The target is a bacterial DUF4242 domain-containing protein.

Target sequence: MPRYVVERDLPDAGKLSSSDLQGISQKSCDVLEQLGPKVQWVESYVTDDKVYCVYISPDETLIRKHAELGEFPVTSIKEVKTIIDPTTAE

Starting nanobody, numbered sequentially along the chain: EVQLLESGGGLVQPGGSLRLSCAASGRTFLALTMAWFRQAPGKERELVSEIDLGGSTNYADSVKGRFTISRDNSKNTLYLQMNSLKPEDTAVYYCNAGAYSGGRRYDYWGQGTLVTVSS

Structure prediction before any mutation:
């Protein structure tokens, strides 16, 4: 099943409190329950002003629907074609 | 565009209760911290209470134990239960939300609702 990276512009995201992040995460989980088991949230990387979210989904449509229902901004959605790490050099 | 609309203000006797509501329209924003502010005649606007998306709350000392803030995240609705009201609570109460919309951070304000506590 395809993997996607979603880029989100969220100014001062790196300053969000643990309580804010818990609330955002709960909102995401609630939306995923509505969408069903085909879309899976893997993890998100919170930086100073951007959040990069990783999903497993059959297509981009469910990822956009998740963003619409959760009211999460979307700057770009990119399908992962391959994953590399240090073992790829070997 | 986001609009915040307060309701529930009015005239009440000392010791009485009121429940304020603030409804958000135009669900194109991710509301983080929502808050109630108040402004009495001749005074600066002051924070009354705030609540974040995770449910963490903060209260001004003058209202602790008498006021309770809450929110319904599914409706982006904010509430203030005001008990044991005093004449000093007379003010215009404003709803405020810090939110993300379209990849930007905004600070939204309602028009206010008047609360008058008088015998």
């Amino acid at each position: 099943m395809p993997r996607y990276v979603v880029e989100r512009d969220l100014p001062d995201a790196g300053k969000l409190s643990s309580s804010d992040l818990q609330g955002i995460s709960q909102k995401s989980c609630d939306v995923l329950e509505q969408l069903g088991p085909k879309v899976q949230w893997v993890e998100s990387y919170v930086t100073d002003d951007k959040v990069y979210c990783v999903y497993i989904s059959p297509d981009e449509t469910l990822i956009r629907k998740h963003a619409e229902l959760g009211e999460f901004p979307v700057t770009s959605i990119k399908e992962v074609k391959t994953i590399i790490d240090p073992t790829t050099a070997e | 565009e986001v609009q915040l609309l307060e309701s529930g203000g009015g005239l009440v006797q000392p010791g009485g209760s009121l429940r304020l509501s603030c409804a958000a329209s135009g669900r194109t924003f991710l509301a983080l911290t929502m808050a109630w502010f108040r402004q009495a005649p001749g005074k600066e606007r002051e924070l009354v209470s705030e609540i974040d998306l995770g449910g963490s709350t903060n209260y001004a000392d003058s209202v602790k134990g008498r006021f309770t803030i809450s929110r319904d995240n599914s409706k982006n609705t904010l509430y203030l239960q005001m008990n044991s009201l005093k004449p000093e609570d007379t003010a215009v109460y404003y709803c405020n939300a810090g939110a993300y919309s379209g990849g930007r951070r905004y600070d939204y304000w309602g028009q206010g609702t008047l609360v008058t506590v008088s015998s």

All structures and binding outcomes here are computed predictions, not measurements.

Round 1 makes the binder substitutions F29->I, T33->V and Y100->P. Status: predicted affinity diminished versus the starting design, which remains the incumbent. Y100, in CDR3, rests against target L10 and P11 and hydrogen-bonds to the P11 backbone, while F29 and T33 in CDR1 only graze the target. The variant has no reliable pose, but losing the tyrosine is the likeliest cost.

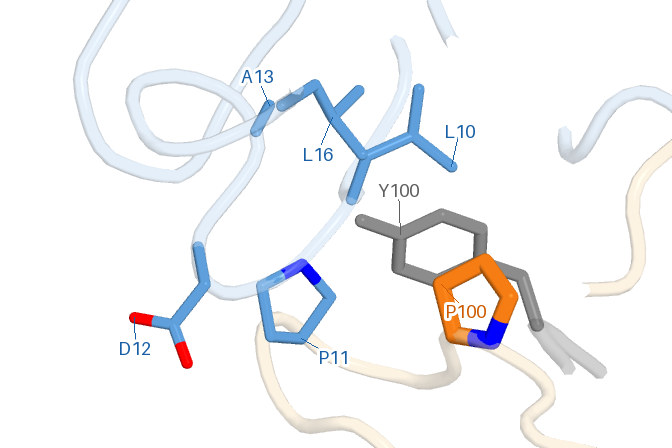
Y100->P overlaid on the earlier pose, with the old side chain gray, the new one orange and target residues, including L10 and P11, blue. The close-ups each come from a single predicted structure, whose polar contacts are dashed; only those that persist from model to model count as bonds in the text.

Round 2 tries A31->I, G55->R and R104->E. Note on this trio: predicted binding stays about level, and the incumbent stands. Binder A31 has no steady contact, and G55 and R104 just brush target S19 and P11, respectively. Such peripheral positions may explain the tolerance, though the variant's placement is uncertain.

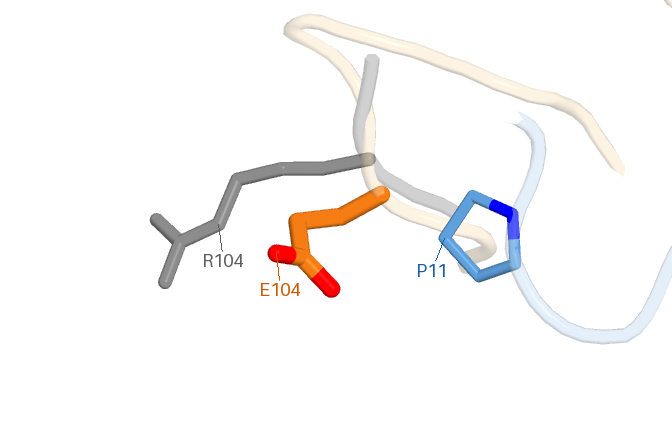
R104->E beside target P11.

Round 3 pairs F29->E with S56->K. The variant's predicted affinity sinks below the incumbent's. Binder F29 lies at the edge of target E71, and S56, in CDR2, skims target S19. No dependable pose emerges, but a glutamate near E71 could bring charge repulsion.

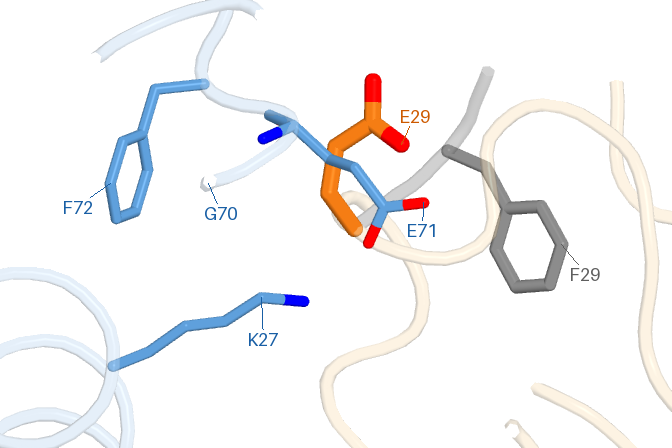
F29->E overlaid on the earlier pose, near target K27, E71 and F72.

Round 4 combines F29->M and R104->G. Status: predicted affinity improved over the incumbent, and both substitutions carry forward. Like their predecessors, M29 only grazes target E71 and G104 target P11. The gains appear elsewhere, as binder L32 now meets target L16 and binder R105 settles against target P11. More flexible residues may let the loops seat differently, though neither substitution can be credited alone.

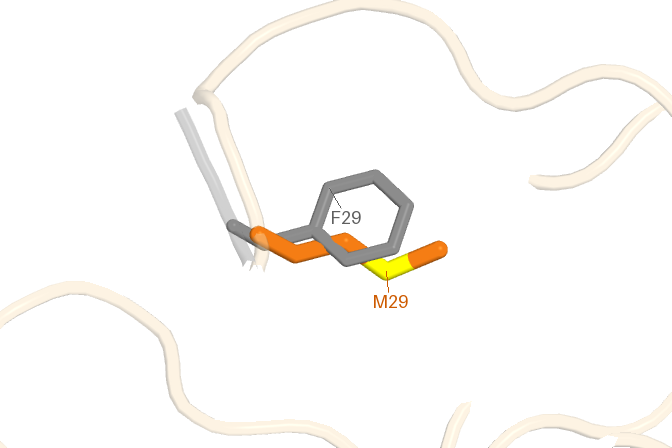
F29->M, with no target residue close enough to draw.

Round 5 tests T28->S and G55->R. Note on the pair: predicted binding goes down sharply. In the incumbent, T28 lightly touches target E71 and G55 has no steady partner. These contacts do not explain the drop, and the variant cannot be placed reliably. G55->R was also part of the neutral round 2, so any cost it carries may depend on context.

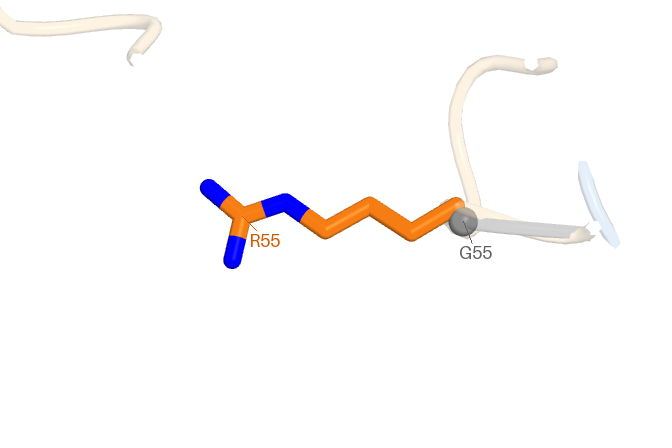
G55->R overlaid on the earlier pose, with no target residue within drawing range.

Round 6 introduces L30->Y, L32->R and D52->N. The variant's predicted affinity falls far below the incumbent's, and its pose is unresolved. In CDR1, L30 lies against target K27 and F72, and L32 against target L16. In CDR2, D52 hydrogen-bonds to target S19 near the like-charged target D20. Placing arginine against a hydrophobic surface plausibly costs more than neutralizing D52 could return.

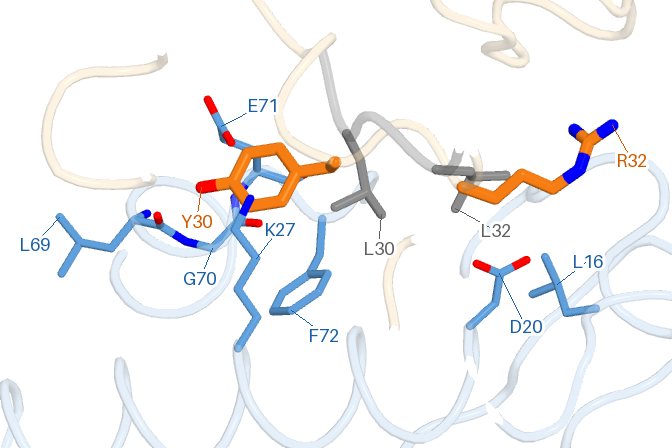
L30->Y and L32->R overlaid on the earlier pose, near target L16, D20, K27 and F72.

Round 7 makes T28->N, L53->Y and Y100->W. Status: predicted affinity greatly diminished versus the incumbent. Binder T28 is marginal, but L53 sits on the target helix at G23 and I24, and Y100 supplies both packing and a hydrogen bond at target P11. Larger rings may fit these sites poorly, although there is no trustworthy pose to check.

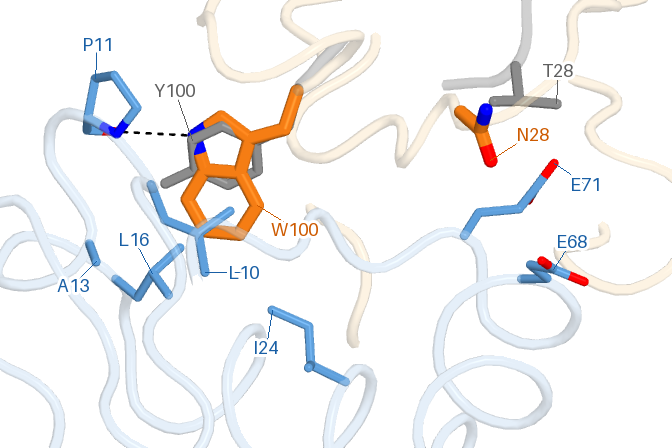
Y100->W and T28->N, with target residues including L10, P11 and E71.

Round 8 tries M29->H, L30->M and G103->K. Note on this set: predicted binding drops steeply. Binder M29 only brushes target E71, and G103 target D9 and P11, leaving L30, on target K27 and F72, as the one substantial contact altered. The new contacts are uncertain. Leucine's branched shape may matter, or CDR3 may need its glycine.

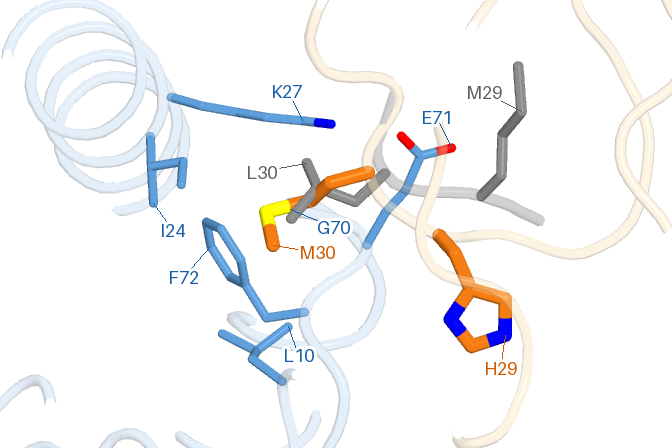
L30->M and M29->H near target K27, E71 and F72.

Round 9 combines L30->F, D52->L and L53->I. The variant's affinity is expected to sink far below the incumbent's, with no settled pose. Leucine at 52 cannot keep the side-chain hydrogen bond to target S19, and phenylalanine at 30 may crowd target K27 and F72. The effect of reshaping residue 53, over target G23 and I24, cannot be separated from these.

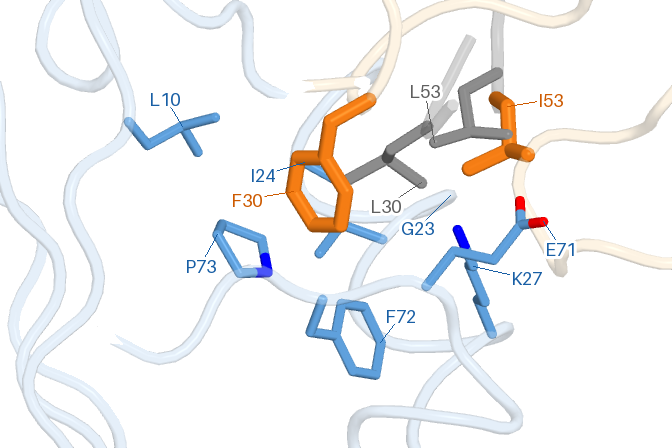
L30->F and L53->I near target G23, I24, K27 and F72.

Round 10 pairs D52->M with G54->K. Status: predicted affinity much diminished versus the incumbent. Methionine gives up the carboxylate that bonds to target S19, and lysine adds bulk where G54 skims target S19, Q22 and G23. Either could push CDR2 off the helix, though the variant's position is unclear.

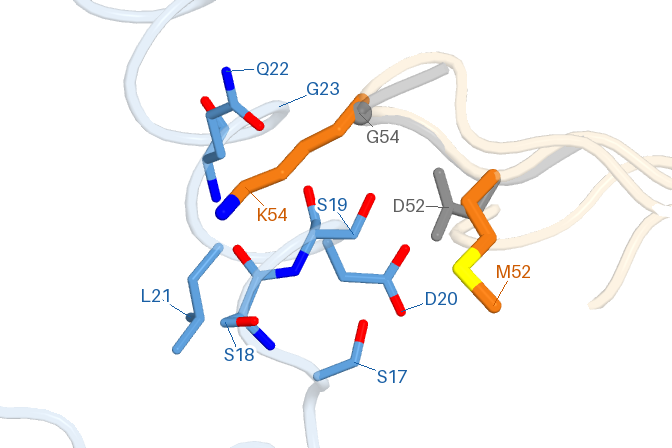
G54->K and D52->M overlaid on the earlier pose, along target S17 to G23.

Round 11 tests T28->S, L32->I and S56->K. Note on the three: predicted binding goes up, and all join the incumbent. S28 now fits against target E71, which T28 only grazed. Where L32 met target L16, I32 lies against target D20 and I24, suggesting that its branching suits the helix face. K56, like S56, hardly reaches target S19. The closer CDR1 packing is a plausible cause, but no substitution is isolated.

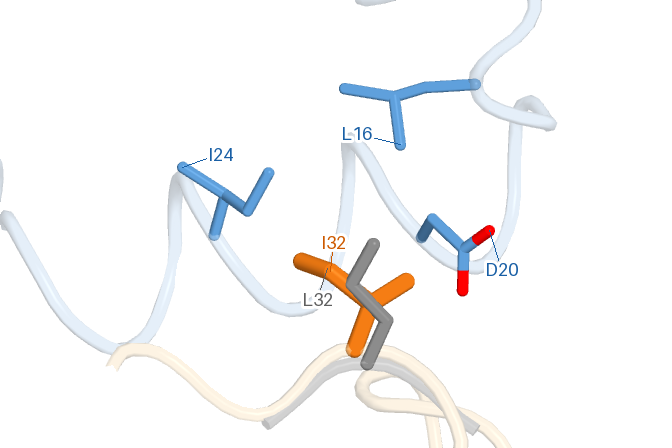
L32->I with target L16, D20 and I24.

Round 12 introduces L30->S and G54->P. The variant's predicted affinity lands far below the incumbent's, without a reliable pose. Serine is probably too small and polar to replace leucine against target K27 and F72. In this incumbent, G54 shares a backbone-to-backbone hydrogen bond with target S19, an arrangement that proline, rigid and lacking an amide hydrogen, could disrupt.

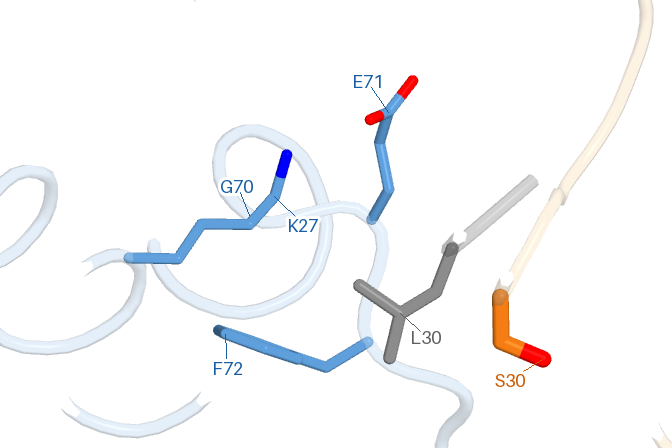
L30->S overlaid on the earlier pose, near target K27, E71 and F72.

Round 13 makes L53->F and G55->N. Status: predicted affinity sharply diminished versus the incumbent. Binder L53 covers target G23 and I24, while G55 just reaches target S19. The new geometry is uncertain, but the result echoes round 7 and suggests that an aromatic ring is too bulky at 53. Losing the glycine may also contribute.

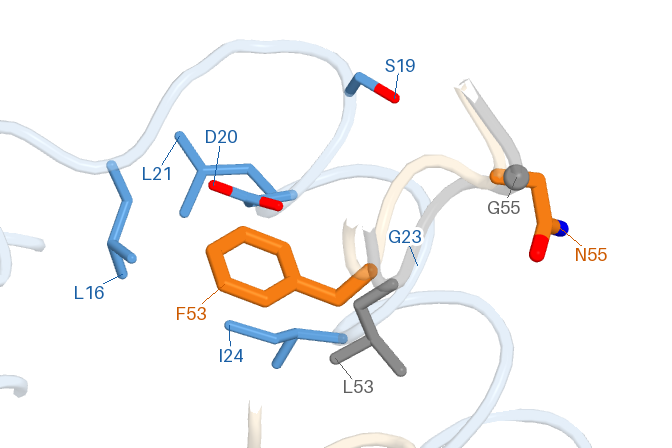
L53->F and G55->N overlaid on the earlier pose, near target S19, G23 and I24.

Round 14 tries D52->S, G55->I and Y100->I. Note on this combination: predicted binding goes far down, and no clear pose forms. Isoleucine at 100 lacks both the ring and the hydroxyl that tyrosine offers target L10 and P11, and serine at 52 may be too short to reach target S19. Two anchors are probably weakened together.

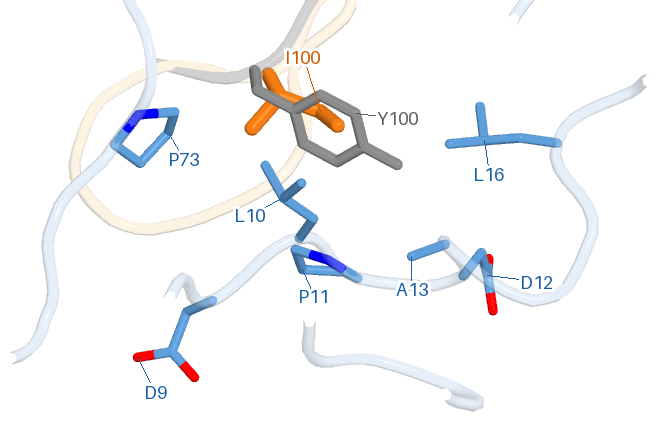
Y100->I overlaid on the earlier pose, near target L10, P11 and A13.

Round 15 pairs L53->I with G98->L. The variant's predicted affinity rises far above the incumbent's, and both substitutions are kept. I53 retains leucine's contacts with target G23 and I24 and adds target D20, although binder G54 loses its backbone bond to target S19. L98, like G98, has no steady target contact, so any benefit would be indirect, perhaps through steadying CDR3. The credit cannot be divided, but the loss in round 9 now looks more likely to stem from L30->F or D52->L.

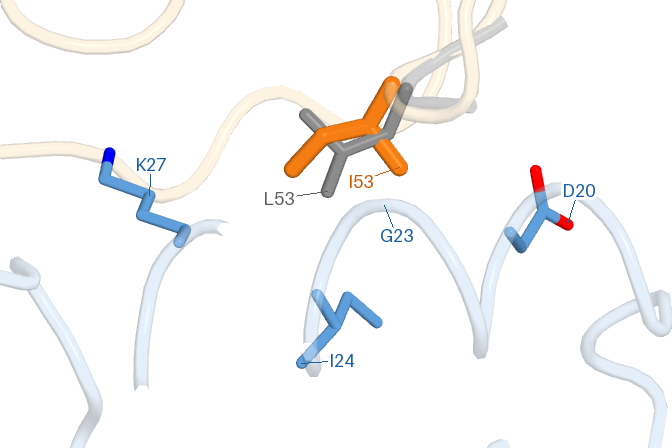
L53->I with target D20, G23, I24 and K27.

Round 16 tests M29->F, I32->L and I53->P. Status: predicted affinity heavily diminished versus the incumbent. The first two restore starting residues, with M29 only grazing target E71 but I32 spanning target L16, D20 and I24. Proline at 53 probably covers less of target D20, G23 and I24 and may distort CDR2, though no firm pose confirms this.

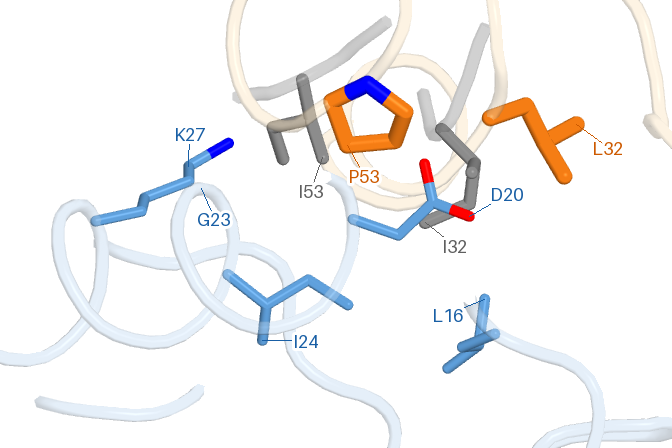
I53->P and I32->L overlaid on the earlier pose, near target L16, D20, G23 and I24.

The best design is the round 15 variant, which carries T28->S, F29->M, L32->I, L53->I, S56->K, G98->L and R104->G. It is predicted to bind far better than the start, and its interface is modelled with confidence.

Final sequence: EVQLLESGGGLVQPGGSLRLSCAASGRSMLAITMAWFRQAPGKERELVSEIDIGGKTNYADSVKGRFTISRDNSKNTLYLQMNSLKPEDTAVYYCNALAYSGGGRYDYWGQGTLVTVSS

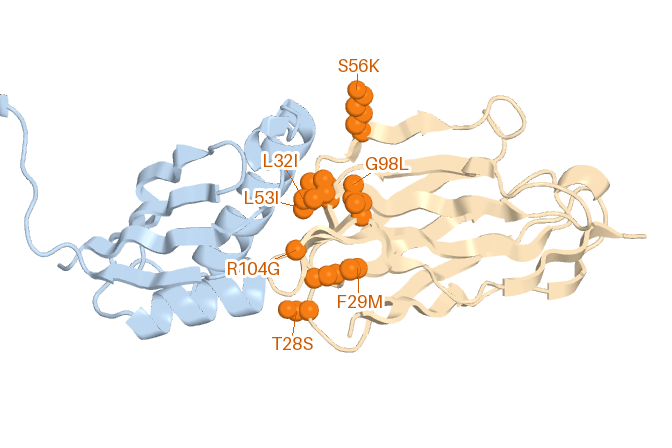
The final complex, with the target pale blue, the binder pale orange and side chains that differ from the start as orange spheres.

Against this target, the predictions favor branched aliphatic side chains at the center of the interface: isoleucines at binder 32 and 53, together covering target L16, D20, G23 and I24, and leucine at 30 against target F72. Around them, they favor tyrosine at 100 to pack against target L10 and P11 and bond to the P11 backbone, and aspartate at 52 to bond to target S19 despite the nearby target D20. A small serine at 28 fits against target E71. The binder's framework adds hydrogen bonds from the N73 backbone to target K27 and from N76 to target E71.

The predictions disfavor every variant that replaces binder L30, D52, G54 or Y100, as well as those with aromatics or proline at 53, arginine at 32 or glutamate at 29. Because substitutions always come in groups here, each of these single-position preferences remains an inference.